Client: My target is anthranilate synthase from Methanomicrobiales: MILIVDLCWKENSLSRYEFVSPIEGIVRRAGFPSVTRHFAGIEESDLDGVSAVLLCGTALQDNRFAEDLERFAWLRTCPLPVLGICAGMQAVAGAFGGRIEPDLRIGMTDVSVLRPDGIFAGKDLFPAYELHAFAVAPPACFEVLAVSEGCVQAVRHVSRPIYGVLFHPEVRNEWVVTRFLEEHAGPAS

My starting minibinder has 66 residues: MIKFKTVEEIRKAIEWAKPHYPEKQFQRLLGLLYRYENGELTDEQKEEFFDIMDEFFDELVKRVYG

Modelled complex:
């Protein structure tokens, strides 16, 4: 069971069709059952039977999730693999003491892999789609896996299977999500 | 500041901006428009639709033209 966390400003936001539904589709096509929960309503029991967690992105001007990053404090003690996507990366980094800083980027960029391990194995340089109003200054417990010019694009916790990507793999580079699931979520059912 | 008044203005903006995003993004914006046009949105989501499009294209224009 994969837990998909919706970071849109409210439950049933129209933005879910752009940022959440495509992730649900990738997980389904990869052969994993999933459940989606809005970030404001996550309870401890939502982790029961979960083998990995995906935190989705949201719209450019939707920053409600960041108003209280302690809402993501459960990530610090969660034993599960985690991938945060765009706003989800911001939430993951913020939960571990990282900073979120204004940086507006929209469009295609070239992502350069600095540490070709795990989900980035065999990748060197690839085009990706950016859609974010904030960049991440990751905390010391995370290492930078990939960058674009002037921007951290992917991170991983130094000792735990916790990843963040700032670009949107659901638009281009779905292999990021698929590889994360194959490496960390256990066997597909 | 971009403030769309009609769905037709939004359609034109989606088509105009096509060179600035990948095909999947284009199809997703068209999918939102389709849901609006075919009565698949709640009243609150209809307001959200205009807000989302205003915000996205306002920032895109700034990025493209400075």
């Amino acid at each position: 069971m994969i837990l998909i966390v919706d970071l849109c400003w409210k439950e049933n936001s129209l933005s879910r069709y752009e940022f959440v539904s495509p992730i649900e589709g990738i997980v389904r096509r990869a052969g994993f059952p999933s459940v989606t929960r809005h970030f404001a309503g996550i309870e401890e029991s939502d982790l029961d039977g979960v083998s990995a967690v995906l935190l989705c992105g949201t719209a450019l001007q939707d920053n409600r999730f960041a108003e209280d990053l302690e809402r993501f404090a459960w990530l610090r003690t969660c034993p599960l693999p985690v991938l945060g996507i765009c706003a989800g990366m911001q939430a993951v980094a913020g939960a571990f003491g990282g900073r979120i800083e204004p940086d507006l980027r929209i469009g295609m960029t070239d992502v350069s892999v600095l540490r070709p391990d795990g989900i980035f194995a065999g990748k060197d340089l690839f085009p990706a789609y950016e859609l974010h109003a904030f960049a991440v200054a990751p905390p010391a417990c995370f290492e930078v896996l990939a960058v674009s010019e002037g921007c951290v694009q992917a991170v991983r916790h130094v000792s735990r299977p916790i990843y963040g990507v700032l670009f949107h793999p659901e638009v281009r580079n779905e292999w990021v999500v698929t590889r994360f699931l194959e490496e960390h979520a256990g066997p597909a059912s | 500041m971009i403030k769309f008044k009609t769905v037709e203005e939004i359609r034109k903006a989606i088509e105009w901006a096509k060179p600035h995003y990948p095909e999947k993004q284009f199809q997703r914006l068209l999918g939102l428009l389709y849901r609006y046009e075919n009565g698949e949105l709640t009243d609150e989501q209809k307001e959200e639709f205009f807000d989302i499009m205003d915000e996205f294209f306002d920032e895109l224009v700034k990025r493209v033209y400075g």

Where does it sit?

Consultant: Its second and third helices and nearby loops cover target L14, the polar stretch around K10 to S13, and a largely hydrophobic surface including I106, M108, Y129, L131 and V171. All structures and binding effects here are computed rather than measured, and may be mistaken.

Client: Binder E59, in helix 3, touches target L60 and L104 and hydrogen-bonds to Q61. Would E59A be expected to raise or lower binding?

Consultant: Raise it, most likely, so this becomes the incumbent, the design to beat. A59 rests against target L104 and I106, and binder F56 and R63 also reach I106. A small nonpolar residue probably suits this hydrophobic patch better.

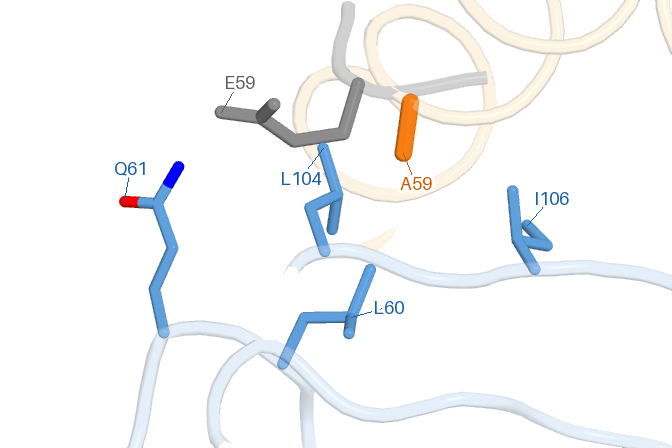
E59A by target L60, Q61, L104 and I106, with the old side chain gray, the new orange and target residues blue. The close-ups each come from a single predicted structure, whose polar contacts are dashed; the text goes by what most predictions agree on, which may be fewer bonds.

Client: Binder loop residue Y21 grazes target Y129. What's the verdict on Y21V?

Consultant: Favorable: stronger predicted binding, and the substitution is kept. V21 has no lasting target contact, but binder Q25 gains a hydrogen bond to target Y129, so the benefit may be indirect.

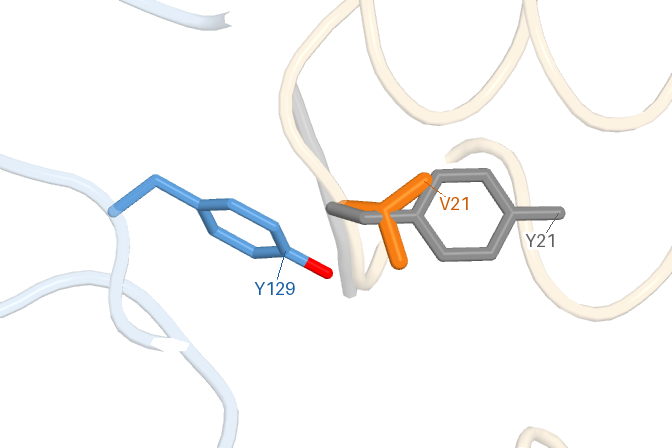
Y21V beside target Y129.

Client: Binder F26, in helix 2, has no steady target contact. Can I order F26Y without losing binding?

Consultant: Yes, binding is predicted to hold steady. The tyrosine doesn't engage the target either, which probably explains it. The incumbent stays.

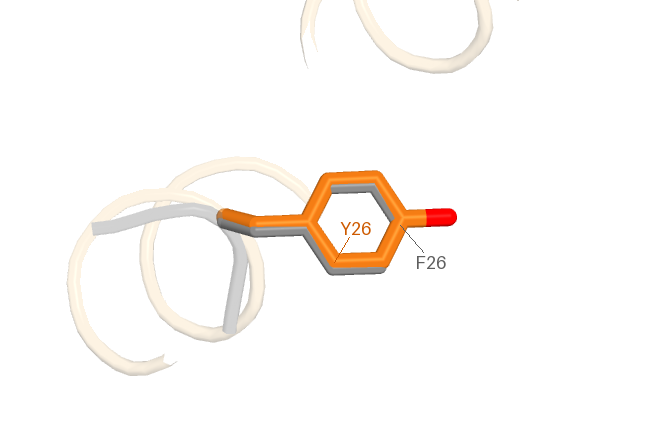
F26Y, with no target residue near enough to draw.

Client: Binder K46, in helix 3, is also off the interface. Would K46T raise or lower binding?

Consultant: Neither, by prediction, so it isn't kept. Threonine likewise finds no partner on the target.

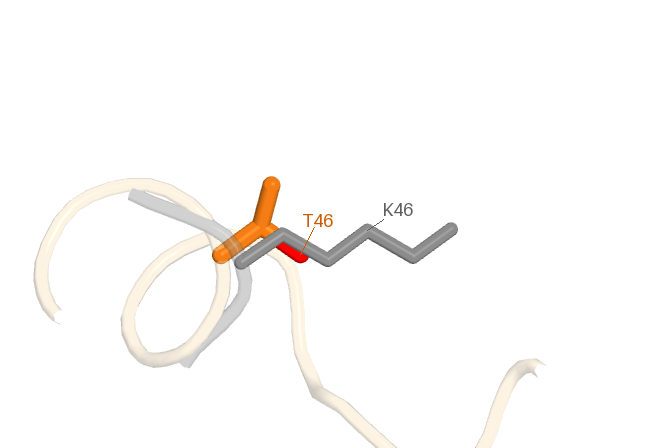
K46T, with no target residue within drawing range.

Client: Binder R63, in helix 3, lies against target I106 and hydrogen-bonds to its backbone. What's the verdict on R63D?

Consultant: Indifferent: no real change in modelled binding, and R63 stays. Aspartate still touches I106 without the hydrogen bond, suggesting that bond is dispensable.

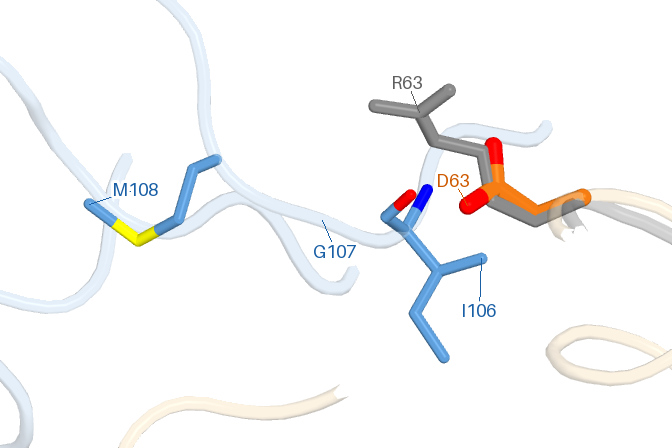
R63D near target I106, G107 and M108.

Client: Binder Q25, in helix 2, hydrogen-bonds to target Y129, while binder F56, in helix 3, contacts target I106 and L131. Can I safely order Q25Y with F56K?

Consultant: No, predicted binding drops, so the pair is set aside. Y25 touches target Y129 and V171 and hydrogen-bonds to E18. K56 trades its hydrophobic contacts for a salt bridge to target E18, and binder L32 leaves target L14. Lost nonpolar packing is a plausible cause, but neither substitution is isolated.

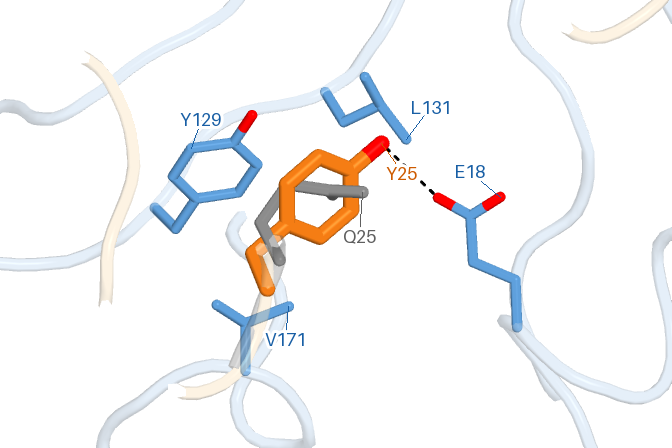
Q25Y among target E18, Y129, L131 and V171.

Client: Binder L32, in helix 2, touches target L14 and E18. Which way would L32E move binding?

Consultant: It is expected to stay level, and the incumbent stands. E32 keeps the contact with target L14, which may be enough despite the like charge of E18 nearby.

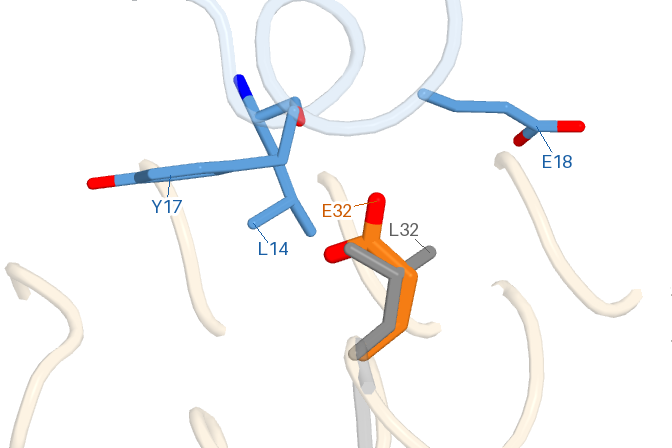
L32E beside target L14, Y17 and E18.

Client: Back to binder F56, against target I106 and L131. What's the verdict on F56P alone?

Consultant: Unfavorable: weaker predicted binding, so F56 stays. Proline touches target L60 instead, and other contacts shift, with binder A59 losing target I106 and binder Q25 its bond to target Y129. Removing the ring probably uncovers the hydrophobic patch, and proline may also distort the helix.

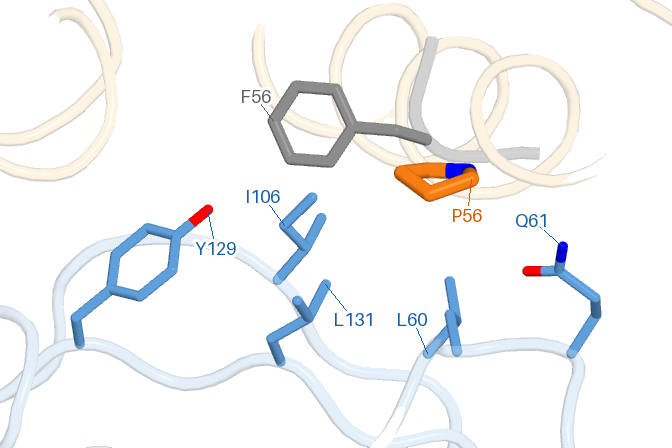
F56P with target L60, Q61, I106, Y129 and L131.

Client: Binder K24, in helix 2, touches target V171 and forms a salt bridge with E174. Can I order K24E without worry?

Consultant: Yes, modelled binding holds, though the incumbent is unchanged. E24 still touches target V171 and pairs with R172 instead. With both charges nearby, the target can apparently accommodate either.

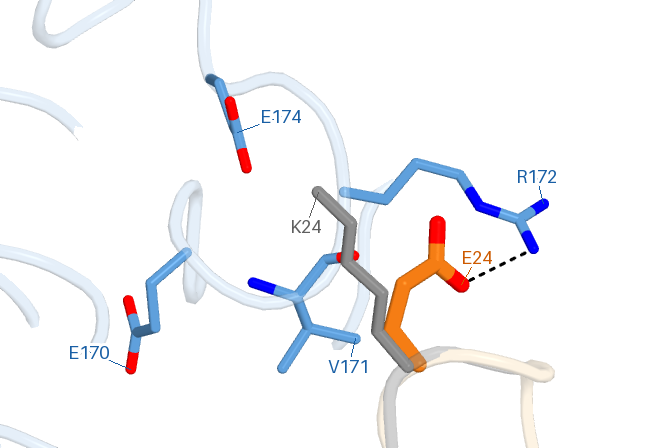
K24E near target E170, V171, R172 and E174.

Client: Binder Q45, in helix 3, hydrogen-bonds to the backbone of target N12. Would Q45F raise or lower binding?

Consultant: Lower it, the prediction says, so it is dropped. F45 lies against target K10 and L14. Binder L41 loses target L14, and binder E48 loses its hydrogen bond to target W9 while gaining a salt bridge to K10. The bulky ring seems to disturb its neighbors.

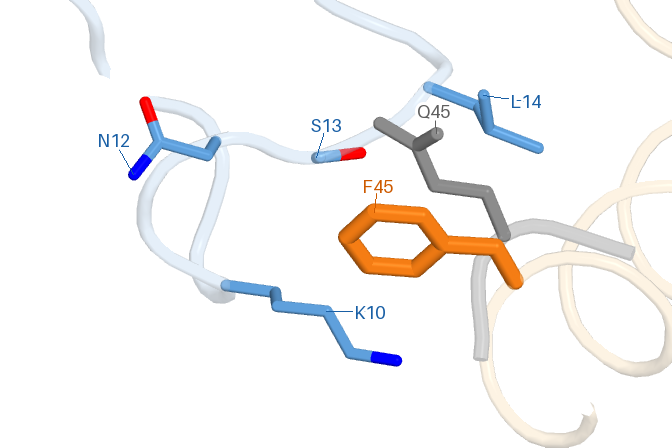
Q45F beside target K10, N12, S13 and L14.

Client: And the verdict on Q45N, replacing that same partner of target N12?

Consultant: Indifferent: computed binding is about the same, and Q45 stays. N45 touches target L14 and also lacks the backbone bond, so phenylalanine's cost more likely comes from bulk than from losing that bond.

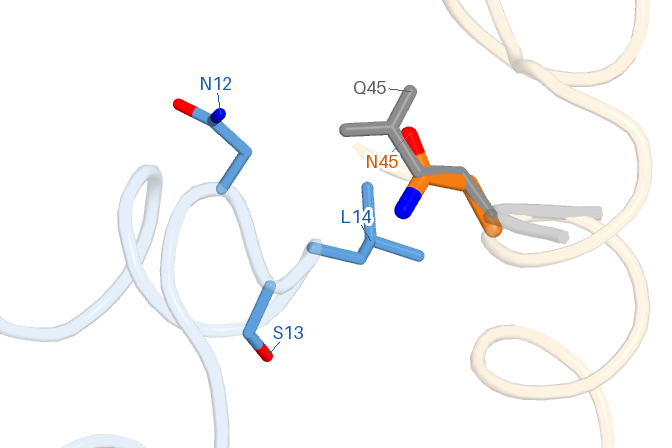
Q45N beside target N12, S13 and L14.

Client: In binder helix 3, D51 has no steady contact and E55 touches target Q61. Can I order D51L with E55A without losing binding?

Consultant: Yes, binding is predicted to improve, and both join the incumbent. L51 only brushes target Q61, and A55 brushes target L60 and Q61, so the contacts explain little. Shedding negative charge or stabilizing the helix might help, but this round can't divide the credit.

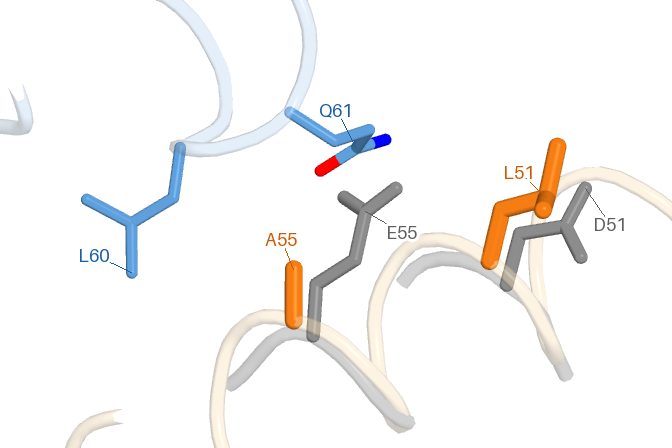
D51L and E55A near target L60 and Q61.

Client: Binder P22, in a loop, nestles against target M108, Y129 and V171. Would P22K raise or lower binding?

Consultant: Lower it sharply, by prediction, so proline stays. The variant can't be placed reliably on the target, leaving no new contacts to read. A long, charged side chain probably fits this nonpolar spot poorly, and the loop may need proline's rigidity.

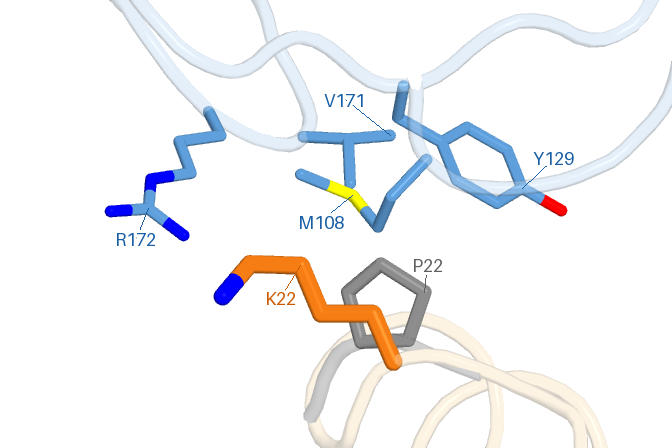
P22K with target M108, Y129, V171 and R172.

Client: Binder K24 meets target V171 and E174, and binder R63 now hydrogen-bonds to the backbone of target I106 and M108. What's the verdict on K24Q with R63L?

Consultant: Unfavorable: weaker expected binding, and neither is kept. Q24 hydrogen-bonds to the backbone of target V171 but has no salt bridge. L63 touches target L104, R105 and I106 without backbone bonds, and binder A59 loses target I106. Each position tolerates another substitution alone, so the cause is unclear.

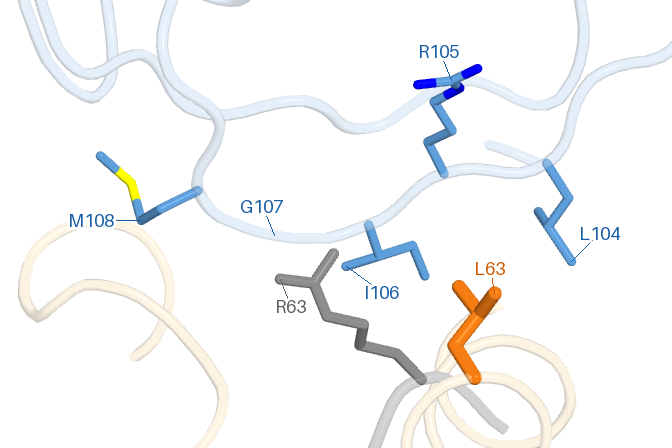
R63L along target L104, R105, I106, G107 and M108.

Client: Binder Q25 now hydrogen-bonds to target E18 and Y129. Is Q25E safe to order?

Consultant: Yes, predicted binding holds steady, though Q25 stays. E25 retains the bond and packing with target Y129, which may matter more than the like charge it brings near E18.

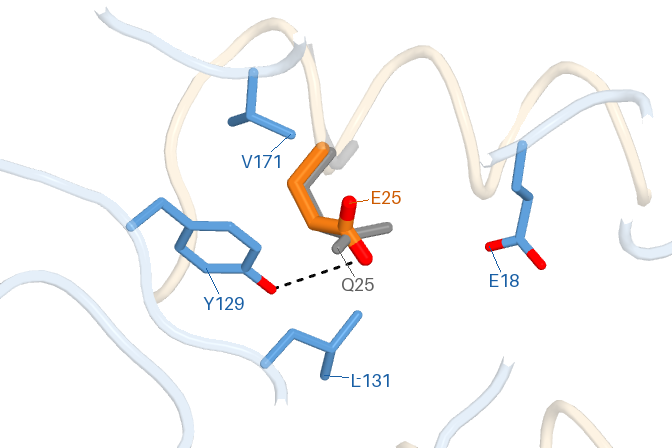
Q25E among target E18, Y129, L131 and V171.

Client: Binder E48, in helix 3, hydrogen-bonds to target W9, S13 and the backbone of L14, while binder F56 covers target I106 and L131. Would E48I with F56L raise or lower binding?

Consultant: A large drop is predicted, so the incumbent stands. No trustworthy bound arrangement emerges. Isoleucine's side chain cannot make glutamate's hydrogen bonds, and leucine offers less surface than phenylalanine, so either or both could be responsible.

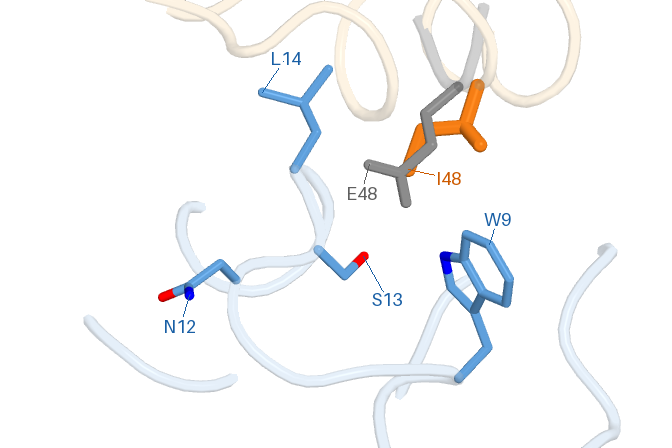
E48I laid onto the earlier design's pose, by target W9, N12, S13 and L14.

Client: Binder L51 skims target Q61, and binder A55 skims target L60 and Q61. What's the verdict on L51E with A55V?

Consultant: Indifferent: no real change in predicted binding, so the pair isn't adopted. Both residues touch those same partners more fully, suggesting that closer contact at this edge adds little.

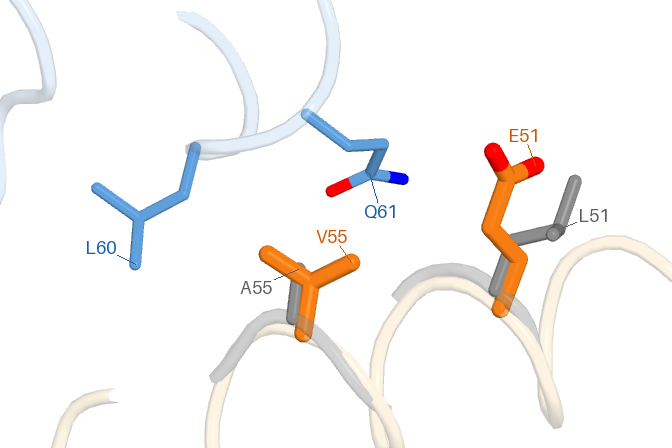
L51E and A55V near target L60 and Q61.

Client: Which design comes out best overall?

Consultant: The one carrying Y21V, D51L, E55A and E59A. It is predicted to bind far better than the start, with a confidently modelled interface: MIKFKTVEEIRKAIEWAKPHVPEKQFQRLLGLLYRYENGELTDEQKEEFFLIMDAFFDALVKRVYG

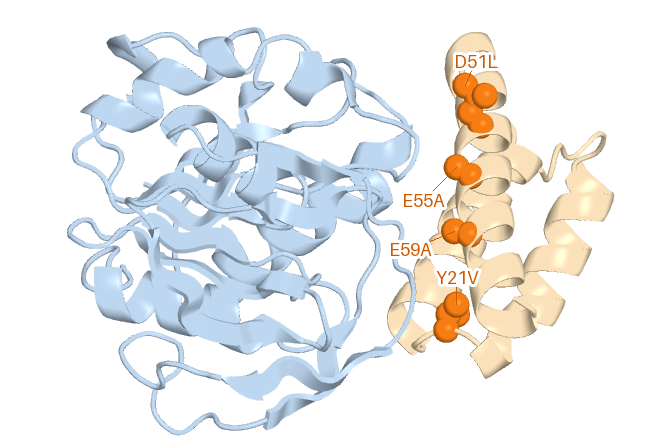
The final complex, with the target pale blue, the binder pale orange and side chains that differ from the start as orange spheres.

Client: So what does this target want from a binder?

Consultant: The predictions favor proline at binder position 22 against target M108, Y129 and V171, phenylalanine at 56 over target I106 and L131, and a small nonpolar residue at 59 beside target L104 and I106. They also favor keeping binder E48 bonded to target W9, S13 and L14, although that evidence comes from a paired substitution. Binder L32, L41, F49 and I52 surround target L14.

On the binder's periphery, valine is preferred to tyrosine at 21, and leucine with alanine to the acidic pair at 51 and 55. Positions 24, 25, 32 and 63 each accept an acidic residue without predicted gain. The changes to avoid are lysine at 22, a bulky ring at 45, K24Q together with R63L, and giving up the phenylalanine at 56.